The target is a calponin-homology (CH) domain-containing protein from Apocrita.

Target sequence: MSAGAEIGDNNVGEIYAWLDQIPLSRPKRNVARDFSDGVLMAELLKRYYPRHVDVQNYIPGSSIAKKIDNWCTLNRKVFPKLNLKLSKETINKVAQSQPGAIEKVLSEVRSKIIRDCNADRNSMFKDCEDAGGDELLKHATNPEDSLNQTVPKKTFLKVKKELEEKTQAIHILLKKVEHLESMLRFKEQRIEDLASQIQLCAQKT

Starting nanobody, numbered sequentially along the chain: QVQLQESGGGLVQAGGSLRLSCAASGSIPSFLVWTWYRQAPGKQREWVATMTSGGDVNYASSVEGRFTLSRDNAKNTVYLQMNSLKPEDTAVYYCNLASITLSYWGQGTQVTVSS

Co-folded model of the target and the binder:
């Protein structure tokens, strides 16, 4: 963010669609204003990085000084762990509710979340391929010496089972999302049908 | 499949006004988010305004105060009222309707603002 890299304005609609589905403590009616104190950003980051965020450190406030303090705290305690850093200029802009500023920050945060999710998945698959399937796992004897060593078979099987369980959970959740979207479409059609019936009845009177 | 059609573009003098429309075909889910983008020749596509599923509108700084986004649910249409137009507003304007899993785009409508 501090390098002045242009975060593409061509995906802001995706940012709003993403935010629209995230429950936060306050309404998201005007995103520049509502995020200006940094508290909603902390809540959002807590959802994806619960070990990095203590939301109690971020106190709602209306003064510019308090808003800047919350963002500086995010920039010191949280963003570095995500390999992100906000410039002083960016912090001033978001604290002052400057339109467009928060959307750029949110875009970088979303991109980081997506990259971290992909990296975790790729790392798991690479470890399985490097292990050669059912080959006997070696035990680590020293942290520095164990960086390139295999894991115990029991630990490998535990992680493999957890991956399988999470993959099955993802499949179930995707099917549930598909079902819910279908139900919403059906309910909207039902609303349209009922509205037409009401209009027809009004015409008969 | 949802199809979007933009209309209302054209040539206008600086300081003038235009109203763009984006109509969606058929029945659309109420959880979708409406967004206008624009793209000037040789530039990246730029965000203009977004209406959330709940009807709240957020604008890019370059257009806030001059543009107004509204919708007519009965017609599945959103309108972008563009006032106090500047030559910098010259672009192809694109309508987008999206959720986390869905994304639909219109073909765009040209807006040209002469000085």
């Amino acid at each position: 963010m501090s390098a002045g890299a242009e975060i593409g304005d061509n995906n802001v609609g995706e940012i709003y669609a993403w935010l629209d589905q995230i429950p936060l403590s306050r309404p998201k009616r005007n995103v520049a204003r509502d995020f200006s104190d940094g508290v909603l950003m902390a809540e959002l980051l807590k959802r994806y990085y619960p070990r990095h965020v203590d939301v109690q450190n971020y106190i709602p406030g209306s003064s510019i000084a308090k808003k800047i303090d919350n963002w500086c705290t995010l920039n010191r305690k949280v963003f570095p762990k995500l390999n992100l850093k906000l410039s002083k200029e960016t912090i001033n802009k978001v604290a002052q509710s400057q339109p467009g500023a928060i959307e750029k920050v949110l875009s970088e945060v979303r991109s980081k979340i997506i990259r971290d999710c992909n990296a975790d998945r790729n790392s798991m698959f690479k470890d399985c391929e490097d292990a050669g399937g059912d080959e006997l796992l070696k035990h680590a004897t020293n942290p520095e010496d164990s960086l390139n060593q295999t894991v115990p078979k029991k630990t490998f099987l535990k992680v493999k089972k957890e991956l399988e369980e999470k993959t099955q959970a993802i499949h179930i959740l995707l099917k549930k999302v598909e079902h819910l979207e279908s139900m919403l479409r059906f309910k909207e059609q039902r609303i349209e049908d009922l509205a037409s019936q009401i209009q027809l009845c009004a015409q008969k009177t | 499949q949802v199809q979007l059609q933009e209309s209302g573009g054209g040539l206008v003098q600086a300081g003038g006004s235009l109203r763009l429309s984006c109509a969606a075909s058929g029945s659309i889910p109420s959880f979708l988010v409406w967004t206008w983008y624009r793209q000037a020749p040789g530039k990246q596509r730029e965000w203009v305004a977004t209406m959330t599923s709940g009807g709240d509108v957020n604008y890019a700084s370059s257009v806030e105060g001059r543009f107004t986004l509204s919708r007519d649910n009965a017609k599945n249409t959103v309108y972008l009222q563009m006032n106090s137009l500047k030559p910098e507003d010259t672009a192809v304007y694109y309508c987008n309707l999206a959720s986390i899993t869905l994304s639909y785009w219109g073909q765009g409508t040209q807006v040209t603002v002469s000085s």

All structures and effects on binding here are computed estimates, and none has been checked by experiment.

## Round 1: Leu32Phe

Binder Leu32, in CDR1, has no lasting contact with the target. The Leu32Phe variant is predicted to bind better than the starting design and becomes the template, the design that new mutations are made on.

Phe32 has no lasting contact either. Binder Ser30 even loses its hydrogen bonds to target Glu188, and binder Arg45 leaves target Asn10, so the contacts don't explain the gain.

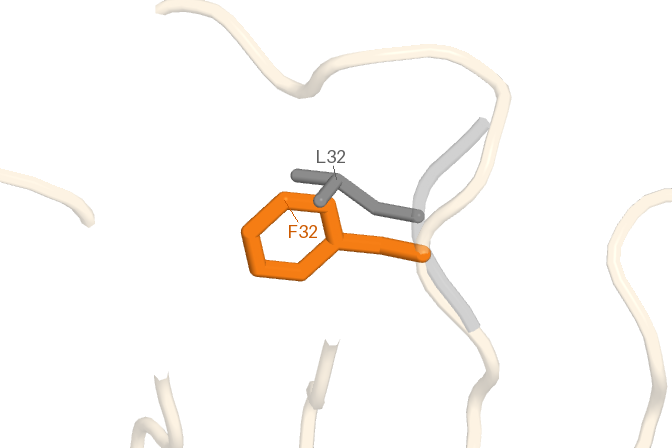
Leu32Phe, with the old side chain gray and the new one orange; target residues, blue in these close-ups, are too distant to appear here. Here and below, any dashes link polar atoms that lie close in one sampled model; the discussion ignores those that don't recur across predictions.

## Round 2: Val33Ala

Val33, in CDR1, rests against target Gly13, Tyr16 and Ala17. Taken alone, Val33Ala is expected to bind far less tightly than the template.

No reliable binding pose emerges. Valine's two methyl groups probably fill space against this helix that alanine leaves empty.

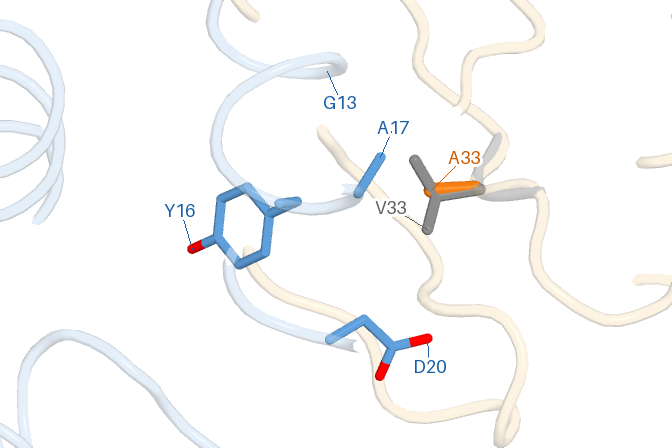
Val33Ala overlaid on the template's pose, with target Gly13, Tyr16, Ala17 and Asp20.

## Round 3: Ala98Trp

Ala98, in CDR3, just grazes target Ala17. With Ala98Trp introduced, the predicted verdict is a large impairment.

The variant has no dependable placement on the target. Most likely an indole ring can't fit so close to the helix.

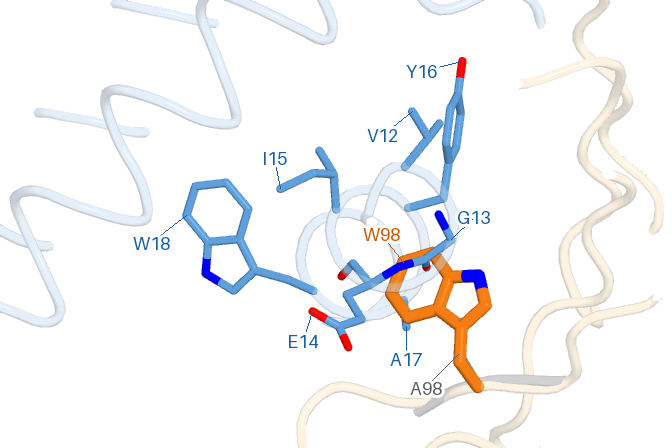
Ala98Trp overlaid on the template's pose, with target Val12 through Trp18.

## Round 4: Phe31Tyr

Phe31, in CDR1, brushes target Asp20 and Gln21 in the current template. Carrying Phe31Tyr, the binder should attach about as firmly, according to the prediction.

The pose shifts, but tyrosine makes the same faint contacts, and its hydroxyl apparently finds no partner.

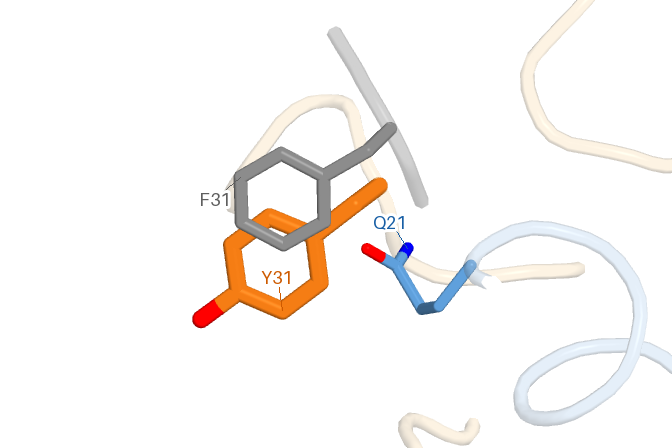
Phe31Tyr beside target Gln21.

## Round 5: Phe31Leu

The same Phe31, lightly touching target Asp20 and Gln21, now becomes aliphatic. The Phe31Leu variant is predicted to bind about equally well.

Leucine only skims target Gln21, which suggests the ring contributes little here. The template keeps Phe31.

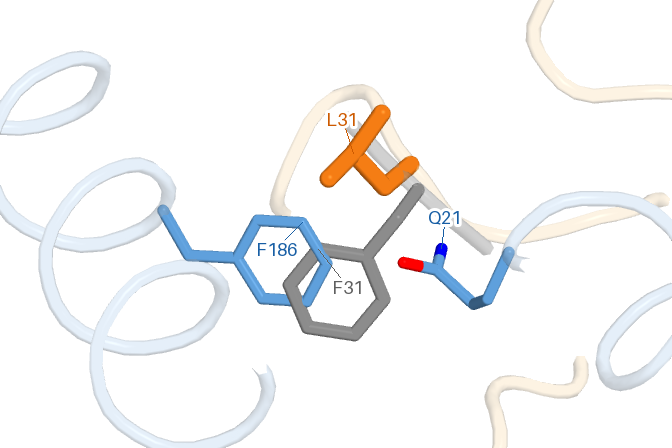
Phe31Leu with target Gln21 and Phe186, the old binder overlaid on the new pose.

## Round 6: Thr52Ala

Thr52, in CDR2, has marginal contact with target Tyr16 and Asp20. On its own, Thr52Ala is expected to bind about as tightly as the template.

Alanine still grazes target Asp20, and binder Ile100 picks up target Ala17. Threonine seems to offer little worth losing, but it stays for now.

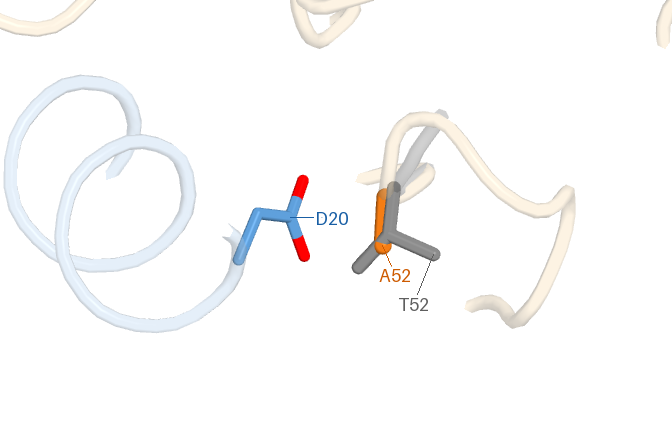
Thr52Ala with target Asp20, the old binder overlaid on the new pose.

## Round 7: Val33Ser

Val33, seated on target Gly13, Tyr16 and Ala17, is swapped for a small polar residue. With Val33Ser, the computed verdict is a severe impairment.

As with alanine, no convincing pose is found. A hydroxyl is presumably no substitute for valine's nonpolar bulk.

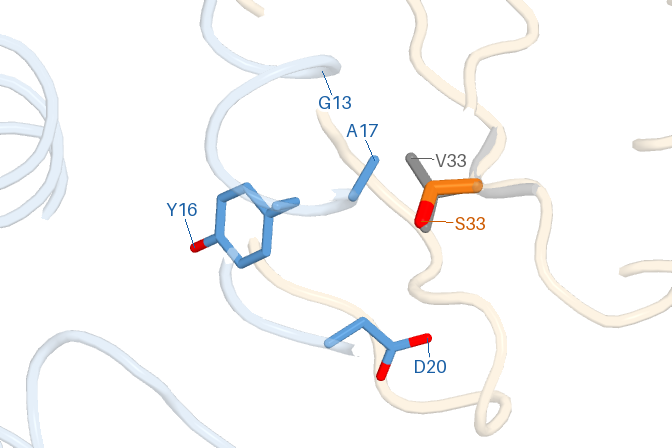
Val33Ser overlaid on the template's pose, with target Gly13, Tyr16, Ala17 and Asp20.

## Round 8: Ser99Pro

Ser99, in CDR3, makes only glancing contact with target Ala17. Carrying Ser99Pro, the binder is predicted to attach far less firmly.

Its position on the target becomes uncertain. Proline restricts the backbone and removes an amide hydrogen, so it may distort the loop.

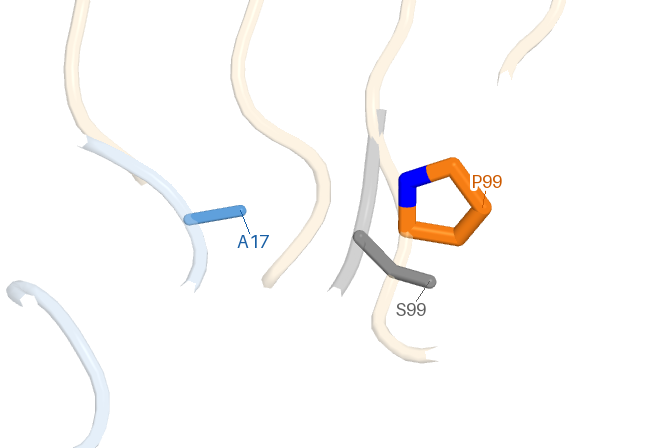
Ser99Pro overlaid on the template's pose, with target Ala17.

## Round 9: Ile100Asn

Ile100, in CDR3, lies against target Trp18 and Gln21. The Ile100Asn variant is predicted to bind better and becomes the template.

Asn100 keeps the Trp18 contact and hydrogen-bonds to target Arg110 through both backbone and side chain. The pose shifts, bringing binder Tyr37 onto target Val12 and binder Ala98 onto target Gly13 and Glu14. An amide can accept a hydrogen bond from arginine, which isoleucine's side chain cannot, and that probably helps seat the loop.

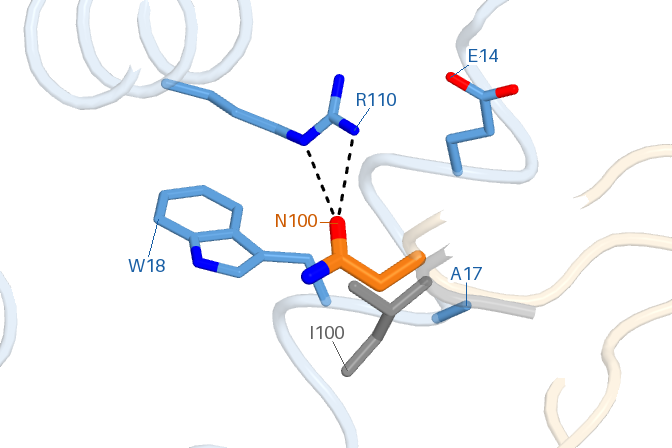
Ile100Asn with target Glu14, Ala17, Trp18 and Arg110, the old binder overlaid on the new pose.

## Round 10: Gly54Arg

Gly54, in CDR2, has no regular partner on the target. Taken alone, Gly54Arg is expected to match the template's binding, more or less.

Arginine only brushes target Lys28, so this position probably lies at the rim, with room to spare. The template keeps glycine.

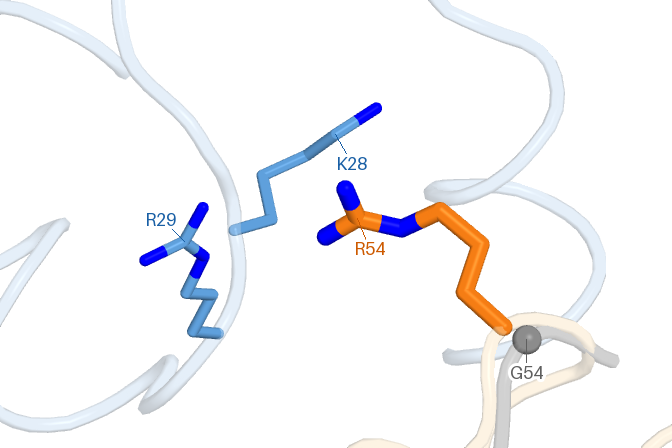
Gly54Arg near target Lys28 and Arg29.

## Round 11: Asn100Gly

Asn100 leans on target Trp18 and hydrogen-bonds to target Arg110. If Asn100Gly is introduced, the predicted result is a large loss of binding.

Glycine merely grazes target Ala17 and Gln21. The pose moves, and although binder Val33 and Thr35 gain contacts, those that Tyr37 and Ala98 gained in round 9 vanish. With neither packing nor hydrogen bonds here, CDR3 likely loses its anchor.

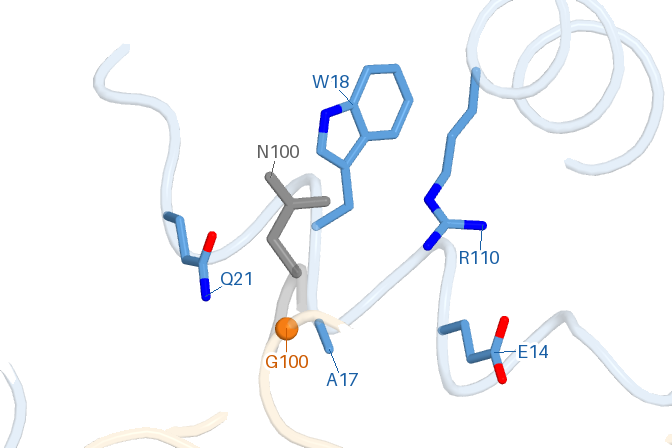
Asn100Gly with target Glu14, Ala17, Trp18, Gln21 and Arg110.

## Round 12: Phe31Tyr

In the present template, Phe31 rests on target Leu184. Carrying Phe31Tyr, the binder is expected to hold on with about equal firmness.

The pose shifts, Tyr31 contacts and hydrogen-bonds to target Glu181, and binder Asn58 reaches target Asn30. The new bond may simply offset the lost nonpolar contact. Phe31 stays.

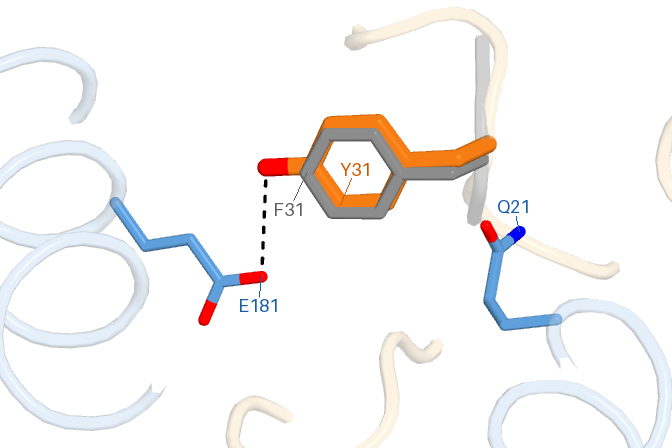
Phe31Tyr with target Gln21 and Glu181, the old binder overlaid on the new pose.

## Round 13: Asn58His

Asn58, in CDR2, sits against target Tyr16 and Val31 and hydrogen-bonds to the backbone of target Arg29 and Val31. The Asn58His variant is predicted to bind worse.

Histidine touches target Tyr16 and Arg29 and bonds to the backbone of Lys28 and Arg29, giving up Val31. In the shifted pose, some contacts form elsewhere, but binder Val33 leaves target Gly13 and binder Tyr37 leaves target Val12. The smaller amide seems a better match for this target loop.

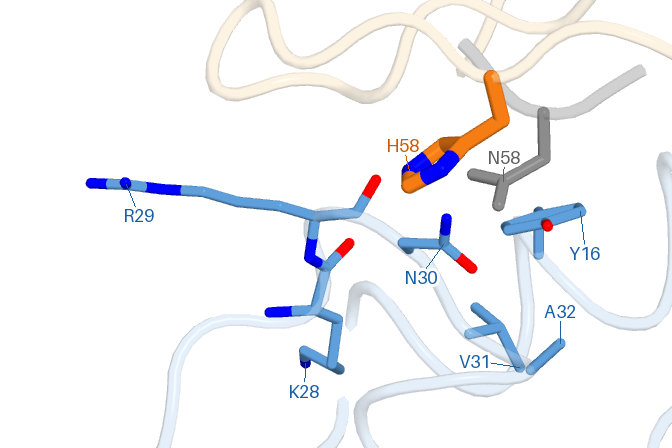
Asn58His with target Tyr16 and Lys28 through Ala32.

## Round 14: Phe32Arg

Phe32 has no persistent contact with the target. By itself, Phe32Arg is expected to bind far less tightly than the template.

Arginine makes no such contact either, yet binder Ser53 loses its hydrogen bond to target Asp20, Asn58 its packing on target Val31, and Asn100 its packing on target Trp18. The effect looks indirect: a hydrophobic residue here may support the binding loops, with phenylalanine doing so better than leucine.

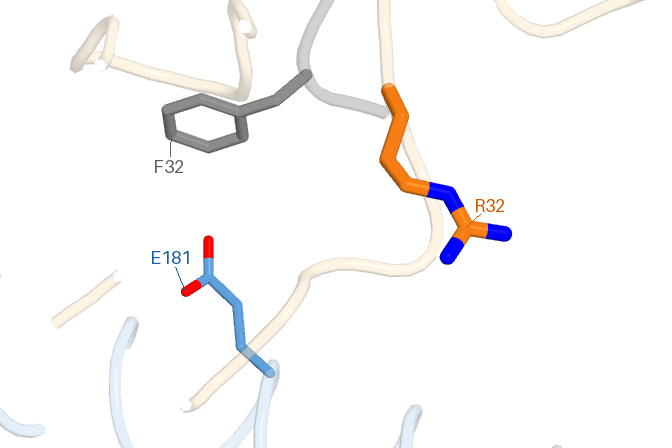
Phe32Arg with target Glu181.

## Round 15: Thr35Leu

Thr35, in CDR1, lightly touches target Gly13. With Thr35Leu introduced, the modelled verdict is a major impairment.

Leucine presses on target Val12 and Gly13, and the pose changes. Binder Val33 trades target Gly13 for Tyr16, while binder Tyr37 loses target Val12 and its hydrogen bond to the target Asn10 backbone. The longer side chain probably pushes its neighbors off the helix.

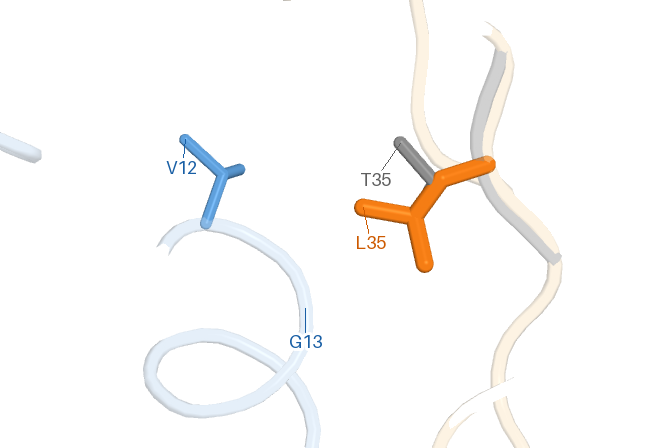
Thr35Leu with target Val12 and Gly13, the old binder overlaid on the new pose.

## Round 16: Thr52Asn

Thr52 is still only just in reach of target Tyr16 and Asp20. Carrying Thr52Asn, the binder is predicted to attach more firmly, and this becomes the template.

Asn52 hydrogen-bonds to the backbone of target Lys28. Binder Val33 adds contact with target Tyr16, and the backbone of binder Ser53 bonds to target Asp20. The amide seems to reach a partner that both threonine and alanine miss.

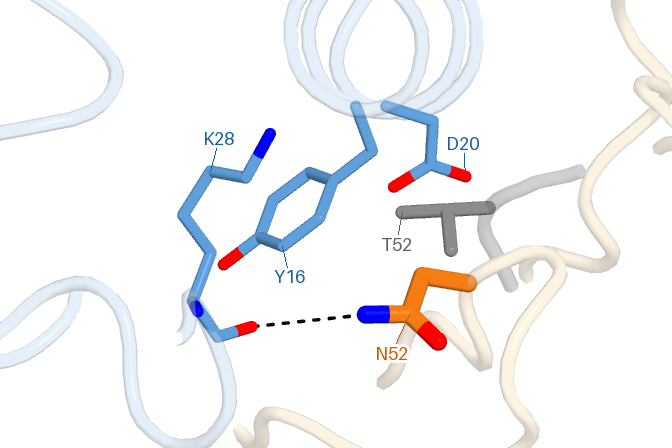
Thr52Asn with target Tyr16, Asp20 and Lys28.

## Round 17: Asn100Ile

This mutation restores the original residue where Asn100 touches target Trp18 and bonds to target Arg110. The Asn100Ile variant is predicted to bind worse.

Isoleucine lies against target Ala17 and Trp18, but the Arg110 bonds go, as does binder Ala98's contact with target Glu14. Its remaining packing may explain why the loss is milder than with glycine.

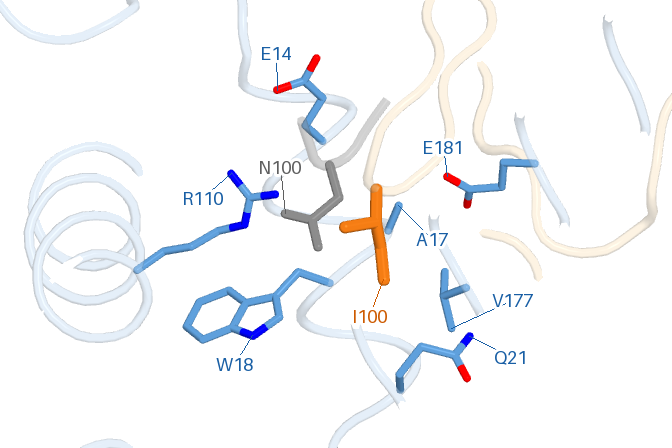
Asn100Ile with nearby target residues, including Ala17, Trp18 and Arg110.

## Round 18: Val33Arg

Val33 covers target Gly13, Tyr16 and Ala17. Taken alone, Val33Arg is expected to bind much less tightly than the template.

No trustworthy pose results. Since smaller residues and a long charged one all fare badly, the site probably needs a compact, branched hydrophobe.

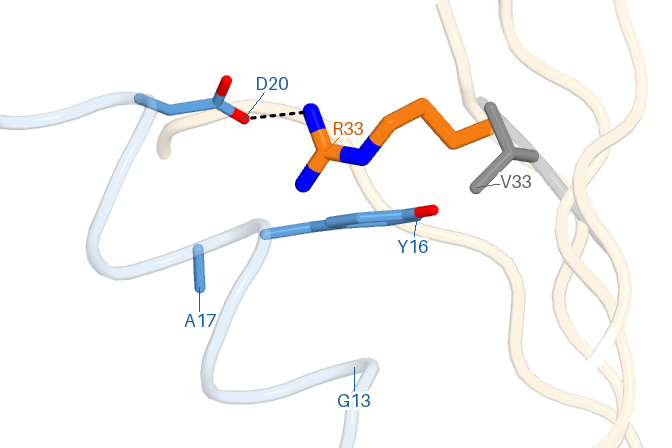
Val33Arg overlaid on the template's pose, with target Gly13, Tyr16, Ala17 and Asp20.

## What the predictions favor

The best design carries Leu32Phe+Thr52Asn+Ile100Asn. It is predicted to bind far better than the starting nanobody, with a confidently modelled interface.

Final sequence: QVQLQESGGGLVQAGGSLRLSCAASGSIPSFFVWTWYRQAPGKQREWVATMNSGGDVNYASSVEGRFTLSRDNAKNTVYLQMNSLKPEDTAVYYCNLASNTLSYWGQGTQVTVSS

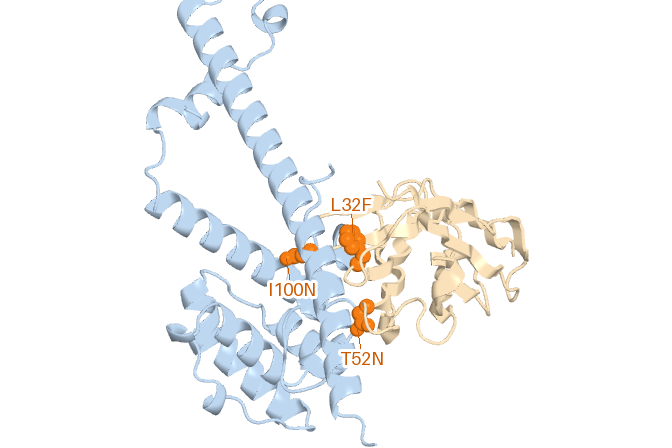
The final complex, with the target pale blue, the binder pale orange and the side chains that differ from the start as orange spheres.

The interface centers on the target helix from Asn10 to Gln21. Facing its Gly13, the predictions favor compact binder side chains: valine at 33, threonine at 35 and alanine at 98. Binder Tyr37, Trp47 and Thr50 also pack along this helix, and Ser53 and Ser103 hydrogen-bond to target Asp20 and Glu14, though none of these five was varied.

Around that core, the predictions favor asparagines, at binder positions 52 and 58 for the backbone of the target's Lys28 to Val31 loop, and at 100 for target Trp18 and Arg110. Phenylalanine is the preferred residue at 32 despite making no lasting contact, while 31 and 54 tolerate the changes tried.

The changes to avoid, going by these models, are shrinking or charging Val33, adding bulk at 35 or 98, and placing arginine at 32, histidine at 58, proline at 99, or glycine or isoleucine at 100.